Biochemist: Our target is a toxin protein from the cyanobacterium Microcystis, and the sequence may cover only one domain of it. The binder is a nanobody. Residues are numbered sequentially along each chain as shown, not by an antibody scheme.
Target sequence: MPPAPLDKGGADRRGDLKVFNTYLLIRLRILNKIKWLAINFEQITPLPLTREWSGFYKLRVGDYRVIYEFDRESRIIIIVRVGHRSEVYD
Starting nanobody: QVQLQESGGGLVQPGGSLRLSCAASGSGYTFIYSGWYRQDPGKGRELVALITVFGNTMYAGSVKGRFTISRDNAKNTVYLEMSSLKPEDTAVYYCNALYTDRSGINTNFWGQGTQVTVSS

Backbone model:
Amino acid sequence: MPPAPLDKGGADRRGDLKVFNTYLLIRLRILNKIKWLAINFEQITPLPLTREWSGFYKLRVGDYRVIYEFDRESRIIIIVRVGHRSEVYD
Amino acid sequence: QVQLQESGGGLVQPGGSLRLSCAASGSGYTFIYSGWYRQDPGKGRELVALITVFGNTMYAGSVKGRFTISRDNAKNTVYLEMSSLKPEDTAVYYCNALYTDRSGINTNFWGQGTQVTVSS
């Protein structure tokens, strides 16, 4: 129901369908990127955060950010926050 | 299931101190992280402080140096020590915590909120 205005449906001008798919696709892109992070973590250089979020890391997904922490010994990744880059750090 | 009970709110003068507590009850769950959020009427909840199972912490810039989050693992209780309180700290404070069950299912739990009022 609640569409995101970020529809990338191409040349089609069918507003209802495009708006709904855009919202779902953003959520799926974030989930897929988190899965990619988990599968490939040993080959990835984590991107550290500073200031208030020092000790945590970010994963970029378009205009969204996933804030996480990890422990290599236990092989655990903890996702602590997900949100738009304009507000996720607040 | 886990139930979170906040306590420790109240009315305090500017410059005063309070300690909020978030006691978790329930069994069969493993702690992952917890945080304190606050909310003014008509606004969304703002993250104030967060602590993870590994001991990492985060503080909003507006409270850093004045607030301290900690956890007593034996009591399953998370604390927010608030000092040098300002009128702008007035809000309803909510505890949030993420736990995982034995099946690996992660669930966020929320408390009912406790009012903090800083006024002369």
What does the nanobody sit on?

Structural biologist: It sits on a patch built from target strands, with Glu69, Phe70, Asp71, Ile76, Ile78, Ile79, Val80 and Arg81, and from nearby loops, with Glu52, Trp53, Ser54, Phe56, Ser74, Tyr89 and Asp90. The patch is largely hydrophobic, with acidic residues at its edges. The binder's CDR2 does most of the work. Its Phe54 lies against Glu69, Asp71, Ile76 and Ile78, while Leu50, Thr52, Asn56 and Met58 cover Phe56 and its surroundings. Ile32 and Tyr33 of CDR1 meet Ile78, and framework Leu47 meets Trp53 and Arg81.

Biochemist: How far can we trust the comparisons that follow?

Structural biologist: Structures and outcomes alike are computed, not measured: each substitution's effect is inferred from how a structure prediction model rates the interface. Whether any of these designs really binds is unknown.

Biochemist: Begin with lysine in place of Phe54, combined with tyrosine in place of Met58. Both are in the binder's CDR2.

Structural biologist: Phe54 contacts Glu69, Asp71 and the two isoleucines, and Met58 covers Glu52 and Trp53. The variant ranks far lower than the starting design, which remains the working design. The model no longer settles on a placement for the binder, so there are no new contacts to read. Lysine could in principle pair with the acidic residues, but it gives up the aromatic ring that lies against Ile76 and Ile78, which is the likely cost.

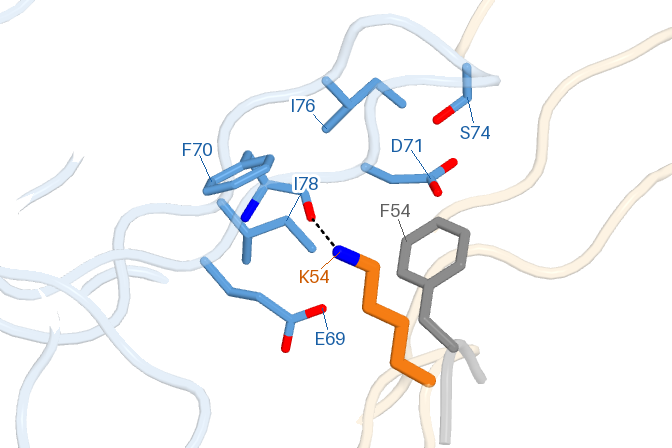
Close-up of lysine in place of Phe54, with the old side chain gray, the new one orange and target residues including Glu69, Asp71, Ile76 and Ile78 blue. The close-ups each come from a single predicted structure, whose polar contacts are dashed; the description keeps to bonds found in a majority of the models.

Biochemist: Next, arginine in place of Ile32, plus arginine in place of Met58.

Structural biologist: Ile32, in CDR1, rests on target Ile78; Met58 again covers Glu52 and Trp53. With both arginines in, the variant falls far below the working design, which stays unchanged. Here too the predicted placement is unreliable. A plausible reason is that a charged side chain is a poor substitute for isoleucine against Ile78.

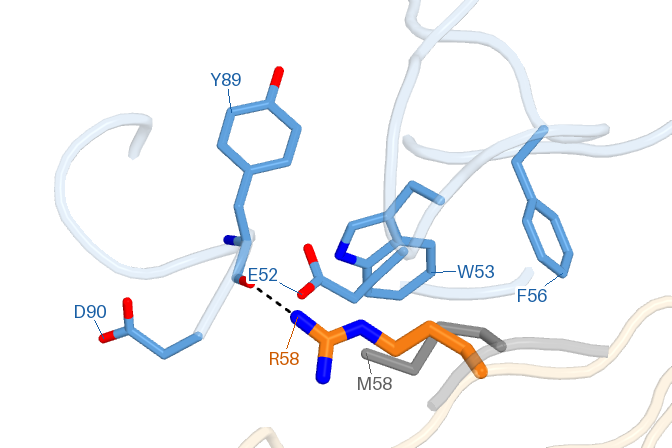
Close-up of arginine in place of Met58, with target residues Glu52, Trp53, Phe56, Tyr89 and Asp90.

Biochemist: What about threonine in place of Tyr33, together with tyrosine in place of Phe54?

Structural biologist: Tyr33 contacts Ile78 and Val80 from CDR1, and Phe54 has the contacts already described. This pair also ranks far lower, so neither substitution is kept. The complex is not predicted with any certainty. Threonine is much smaller than tyrosine and probably cannot cover the same hydrophobic surface, though the pair doesn't show which change matters more.

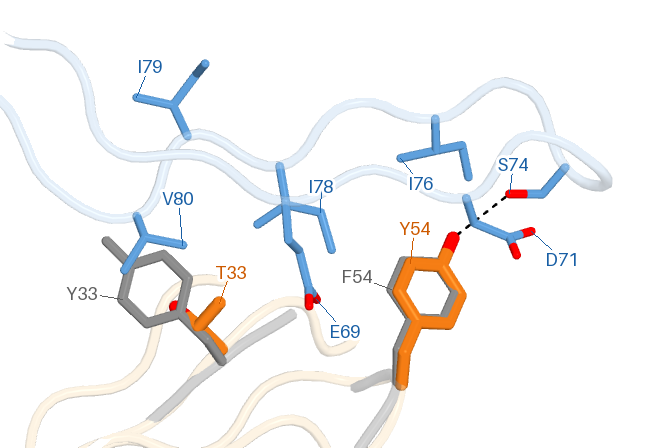
Close-up of threonine in place of Tyr33 and tyrosine in place of Phe54, with target residues including Glu69, Asp71, Ile76, Ile78 and Val80.

Biochemist: Now tryptophan in place of Tyr33, with histidine in place of Tyr59.

Structural biologist: Tyr33 covers Ile78 and Val80, while Tyr59, in CDR2, only grazes Glu52. This variant ranks higher than the starting design and becomes the working design, so Trp33 and His59 are carried forward. The Trp33 side chain hydrogen-bonds to the backbone of Ile79 and lies against Val80. His59 still only grazes Glu52. The larger aromatic side chain, which combines hydrophobic surface with a polar group, may suit this strand, but the two substitutions were never separated.

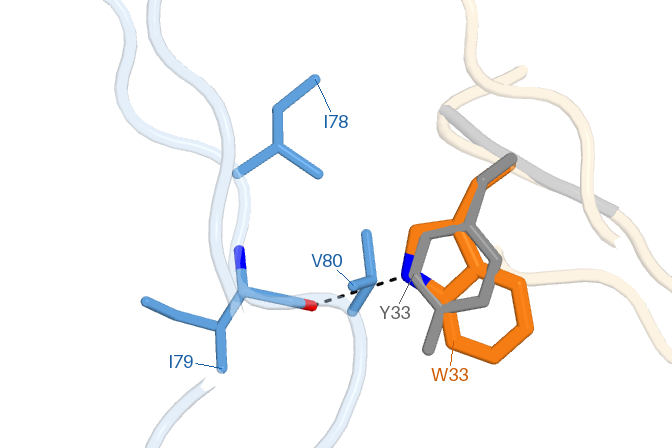
Close-up of tryptophan in place of Tyr33, with target residues Ile78, Ile79 and Val80.

Biochemist: On that background, consider tyrosine in place of Ile32 and phenylalanine in place of Leu50.

Structural biologist: Ile32 is on Ile78, and Leu50, in CDR2, now touches both Phe56 and Val80. The variant ranks far lower, and the working design stands. Yet the contacts look healthy: Tyr32 still meets Ile78, and Phe50 keeps Phe56 and Val80 while adding Trp53. The contacts don't explain the drop.

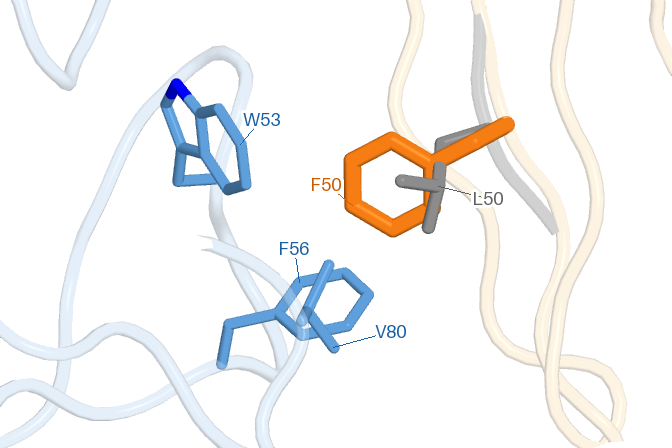
Close-up of phenylalanine in place of Leu50, the old binder laid onto the new pose, with target residues Trp53, Phe56 and Val80.

Biochemist: And histidine in place of Leu50, alongside tyrosine in place of Val53?

Structural biologist: Leu50 sits on Phe56 and Val80; Val53, also in CDR2, makes only slight contact with Ile78. Together the substitutions send the ranking far down, and they are dropped. No dependable placement comes out of the model. Histidine is more polar than leucine, so it may be less at home between Phe56 and Val80.

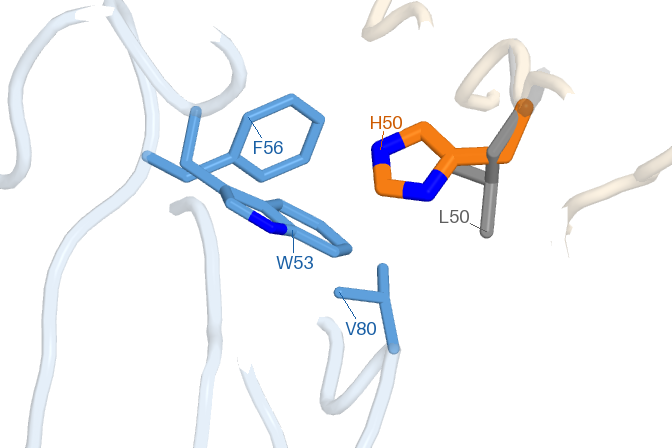
Close-up of histidine in place of Leu50, the variant laid onto the earlier design's pose, with target residues Trp53, Phe56 and Val80.

Biochemist: Then threonine in place of Phe54, with aspartate in place of Asn56.

Structural biologist: Phe54 spans Glu69, Asp71, Ile76 and Ile78. Asn56 hydrogen-bonds to Glu69 and to the backbone of Gly55, and lies against Gly55 and Phe56. The result is a far lower rank, with the working design retained. The model again fails to commit to a binding arrangement. Aspartate would place a negative charge near Glu69, so repulsion is one possible contributor.

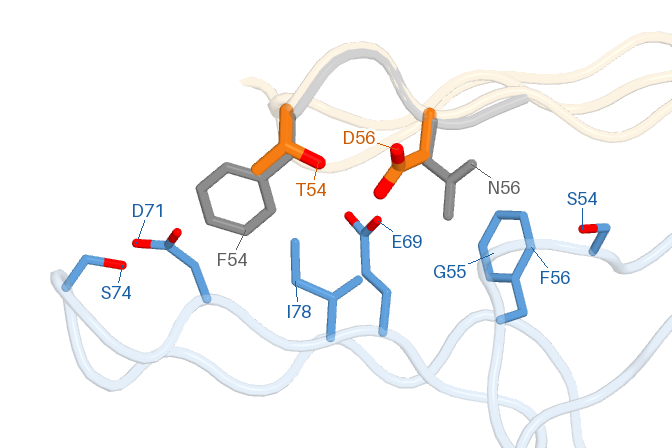
Close-up of threonine in place of Phe54 and aspartate in place of Asn56, the variant laid onto the earlier design's pose, with target residues including Phe56, Glu69, Asp71 and Ile78.

Biochemist: How about glutamate in place of Ile32 and isoleucine in place of Val53?

Structural biologist: Both old residues face Ile78, Ile32 firmly and Val53 only lightly. The variant lands far below the working design and isn't adopted. Glu32 now has only marginal contact with Ile78, and Ile53 does no more than Val53 did. Losing the hydrophobic contact at position 32 to a charged side chain is the likeliest reason.

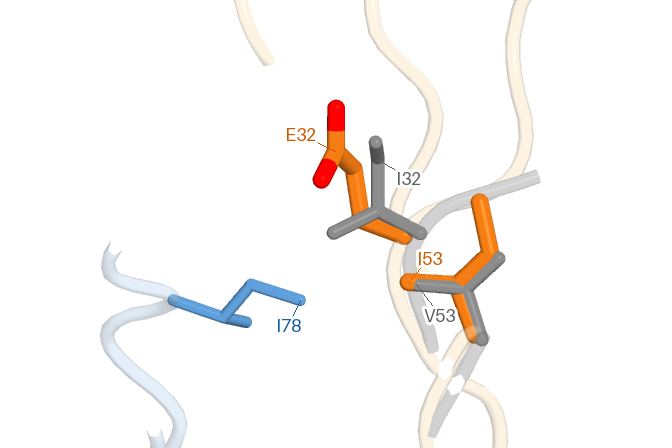
Close-up of glutamate in place of Ile32 and isoleucine in place of Val53, with target residue Ile78.

Biochemist: Next is glycine in place of Asn56, with isoleucine in place of Asn108.

Structural biologist: Asn56 has its hydrogen bonds to Glu69 and the Gly55 backbone, plus its contacts with Gly55 and Phe56. Asn108, in CDR3, has no steady contact with the target. This variant ranks higher, so Gly56 and Ile108 join Trp33 and His59 in the working design. Gly56 merely brushes Phe56 and Glu69, and Ile108 has no steady contact either, but Phe54 gains Phe70. Those contacts don't clearly account for the improvement. They do suggest that Asn56's hydrogen bonds are dispensable in the prediction.

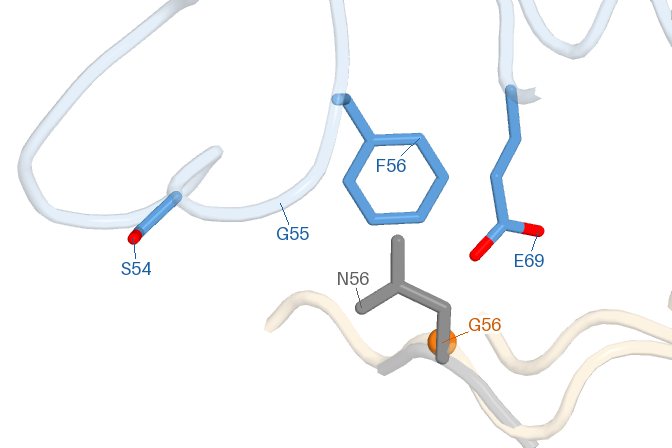
Close-up of glycine in place of Asn56, with target residues Ser54, Gly55, Phe56 and Glu69.

Biochemist: Take arginine in place of Leu50 with leucine in place of Phe54.

Structural biologist: Leu50 covers Phe56 and Val80; Phe54 now reaches Glu69, Phe70, Asp71, Ile76 and Ile78. The pair ranks far lower, leaving the working design as it was. Arg50 hydrogen-bonds to the backbone of Val80 but loses the contact with Phe56, and Leu54 keeps everything except Ile76. Exchanging hydrophobic contact for a polar one at position 50 looks like a poor trade, though Leu54 may contribute.

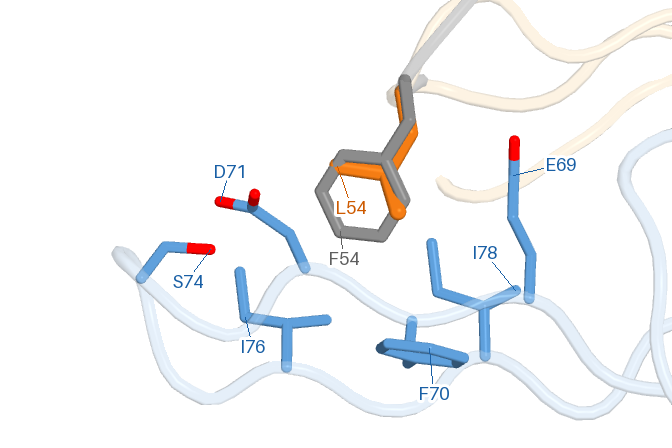
Close-up of leucine in place of Phe54, with target residues including Glu69, Phe70, Asp71, Ile76 and Ile78.

Biochemist: What of aspartate in place of Val53, joined by tyrosine in place of Phe54?

Structural biologist: Val53 grazes Ile78, next to the broad footprint of Phe54. The prediction puts this variant far below the working design, and neither change is kept. The interface is no longer modelled with confidence. A negative charge beside hydrophobic Ile78 is probably unwelcome, but Tyr54 could be equally to blame.

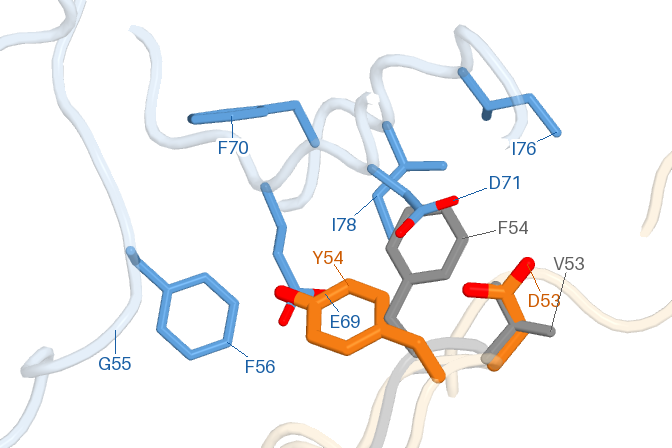
Close-up of aspartate in place of Val53 and tyrosine in place of Phe54, the variant laid onto the earlier design's pose, with target residues including Glu69, Phe70, Asp71, Ile76 and Ile78.

Biochemist: Now phenylalanine in place of Ile32 and leucine in place of Phe54.

Structural biologist: Ile32 is on Ile78, and Phe54 covers its five residues. This time the rank is essentially level with the working design, which is retained without these substitutions. Phe32 touches Ile76 as well as Ile78, and Leu54 holds all five of Phe54's contacts. Each change swaps one hydrophobic side chain for another, which probably explains why so little is lost.

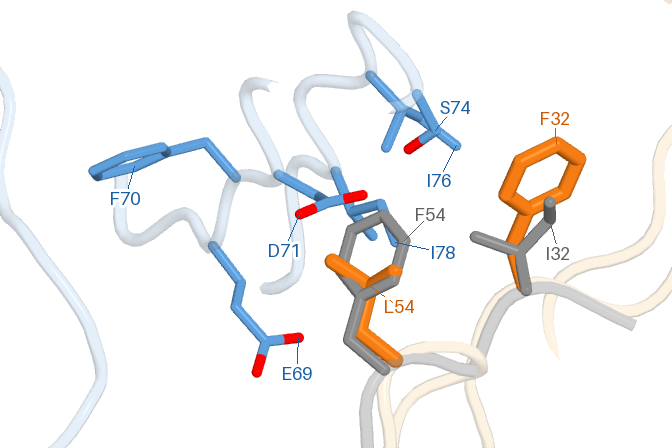
Close-up of phenylalanine in place of Ile32 and leucine in place of Phe54, with target residues including Glu69, Phe70, Asp71, Ile76 and Ile78.

Biochemist: Arginine in place of Thr52, and phenylalanine in place of Met58?

Structural biologist: Thr52, in CDR2, contacts Phe56, Glu69 and Ile78 and hydrogen-bonds to Glu69. Met58 covers Glu52 and Trp53. The variant ranks far lower and the working design holds. The model offers no trustworthy position for the binder. Arginine's charge might seem suited to Glu69, but it is much bulkier than threonine and may not fit there.

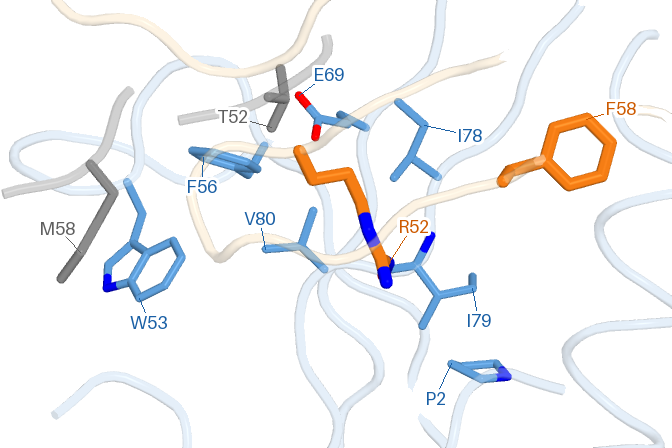
Close-up of arginine in place of Thr52 and phenylalanine in place of Met58, with target residues including Trp53, Phe56, Glu69, Ile78 and Val80.

Biochemist: Consider tyrosine in place of Trp33, which restores the starting residue, with leucine in place of Met58.

Structural biologist: Trp33 bonds to the Ile79 backbone and lies on Val80; Met58 is on Glu52 and Trp53. The ranking drops a long way, so Trp33 and Met58 stay. The binder shifts on the target: the Tyr33 side chain hydrogen-bonds to the backbone of Asn21 and touches Thr22, while Leu58 keeps only Trp53. Leu47 loses Trp53 and Arg81, and Leu50 loses Phe56. The lost hydrophobic contacts fit the lower rank, but not which substitution causes the shift.

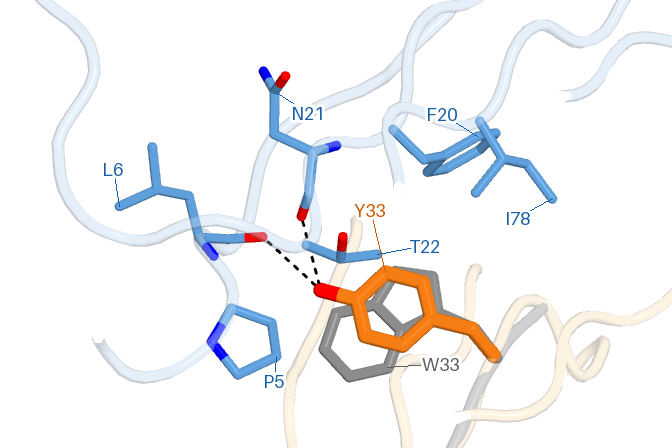
Close-up of tyrosine in place of Trp33, the old binder laid onto the new pose, with target residues including Phe20, Asn21, Thr22 and Ile78.

Biochemist: Then tyrosine in place of Phe54 and tyrosine in place of His59.

Structural biologist: Phe54 has its five contacts, and His59 only skims Glu52. The variant ranks far lower; Phe54 and His59 remain. No clear binding position is predicted. Because the starting design carried Tyr59, the hydroxyl that Tyr54 adds near a hydrophobic patch is the likelier problem, though the pair can't prove it.

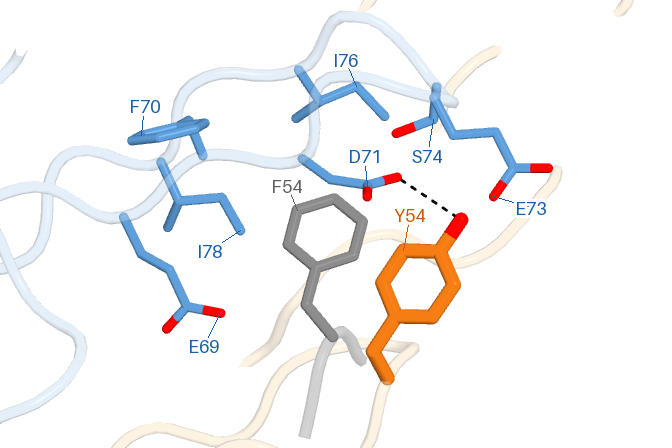
Close-up of tyrosine in place of Phe54, with target residues including Glu69, Phe70, Asp71, Ile76 and Ile78.

Biochemist: Alanine in place of Thr52, with tryptophan in place of Phe54?

Structural biologist: Thr52 bonds to Glu69 and touches Phe56 and Ile78, beside Phe54 and its wide footprint. Again the rank is far lower and the working design is unchanged. The predicted arrangement is too uncertain to interpret. Alanine cannot make threonine's side-chain hydrogen bond to Glu69, which may be part of the loss.

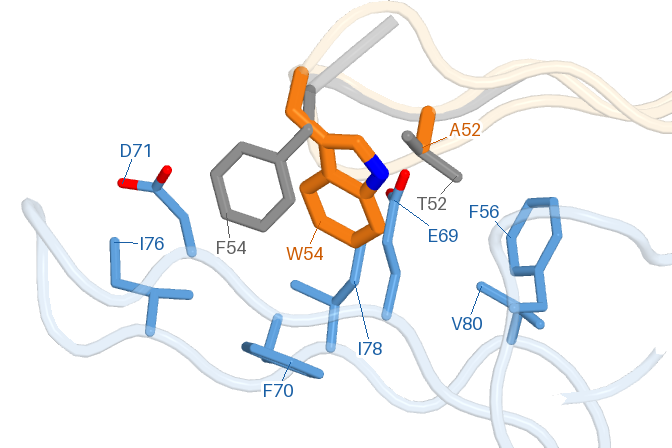
Close-up of alanine in place of Thr52 and tryptophan in place of Phe54, the variant laid onto the earlier design's pose, with target residues including Phe56, Glu69, Phe70, Ile76 and Ile78.

Biochemist: Glutamate in place of Leu50, again with tyrosine in place of Phe54?

Structural biologist: Leu50 is on Phe56 and Val80, and Phe54 is on its usual five residues. This variant sits far below the working design and goes no further. The binder takes up a different pose, in which Glu50 forms a salt bridge with the target's Lys35 and Tyr54 has no steady contact. A charged residue suits the Phe56 and Val80 surface poorly, which may favor the move.

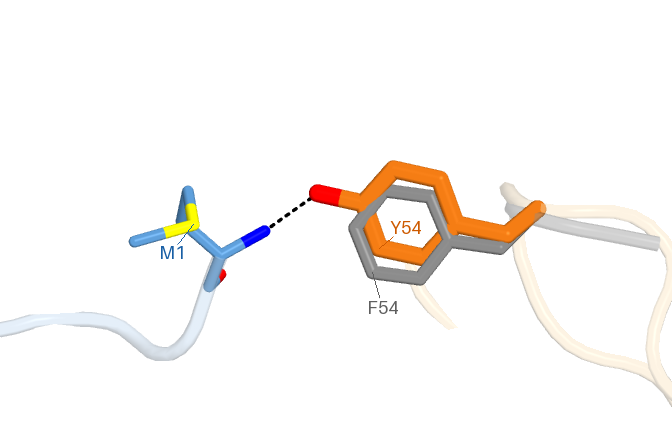
Close-up of tyrosine in place of Phe54, the old binder laid onto the new pose, with target residue Met1.

Biochemist: And proline in place of Trp33, with arginine in place of Phe54?

Structural biologist: Trp33 holds the Ile79 backbone and Val80, and Phe54 covers the strand residues from Glu69 to Ile78. The variant ranks far lower, and the working design is kept. The model finds no convincing placement. Proline has neither an aromatic ring nor a side chain able to hydrogen-bond, so it probably cannot replace Trp33.

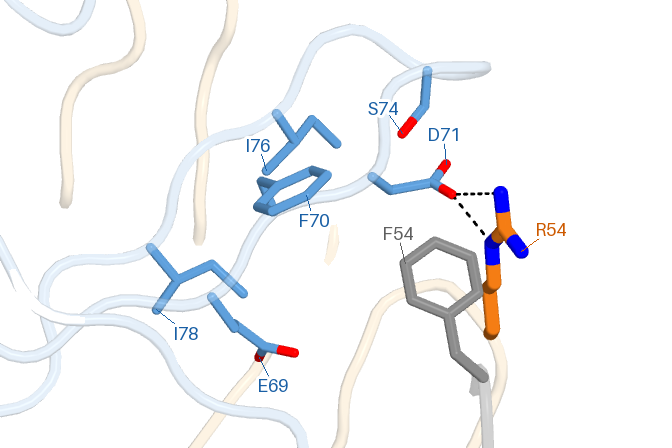
Close-up of arginine in place of Phe54, with target residues including Glu69, Phe70, Asp71, Ile76 and Ile78.

Biochemist: Which design is best overall?

Structural biologist: The one carrying Trp33, Gly56, His59 and Ile108. It ranks far higher than the starting design, and its interface is predicted with confidence.
Final nanobody: QVQLQESGGGLVQPGGSLRLSCAASGSGYTFIWSGWYRQDPGKGRELVALITVFGGTMHAGSVKGRFTISRDNAKNTVYLEMSSLKPEDTAVYYCNALYTDRSGINTIFWGQGTQVTVSS

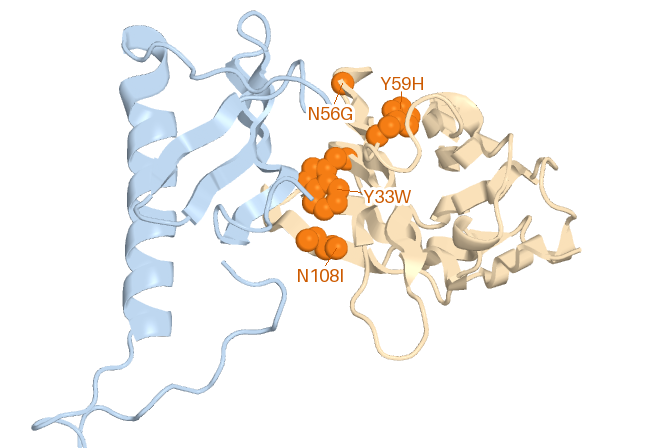
The whole final complex, with the target pale blue, the binder pale orange and the side chains that differ from the start shown as orange spheres.

Biochemist: So what does this target want from a binder?

Structural biologist: The predictions favor a hydrophobic CDR2 centered on Phe54, set against Phe70, Ile76 and Ile78. Leucine there holds level when paired with Phe32, but ranks far lower alongside Arg50. Lysine, arginine, threonine, tyrosine and tryptophan all appear only in variants that fall far behind, so polar or charged groups are best avoided there. Position 50 favors leucine against Phe56 and Val80, and position 32 favors a hydrophobic residue on Ile78, with isoleucine or phenylalanine the safer choices.

Biochemist: And the other positions?

Structural biologist: Tryptophan is favored at 33, for the Ile79 backbone and Val80. Thr52, small and able to hydrogen-bond to Glu69, and Met58, over Glu52 and Trp53, are best left alone, since every variant that changes either falls far behind. Leu47 also contributes contacts but was never varied. Glycine is acceptable at 56, where aspartate is a risk near Glu69. One doubt covers all of this: every variant changed two residues at once, so these are preferences to test singly, not settled rules.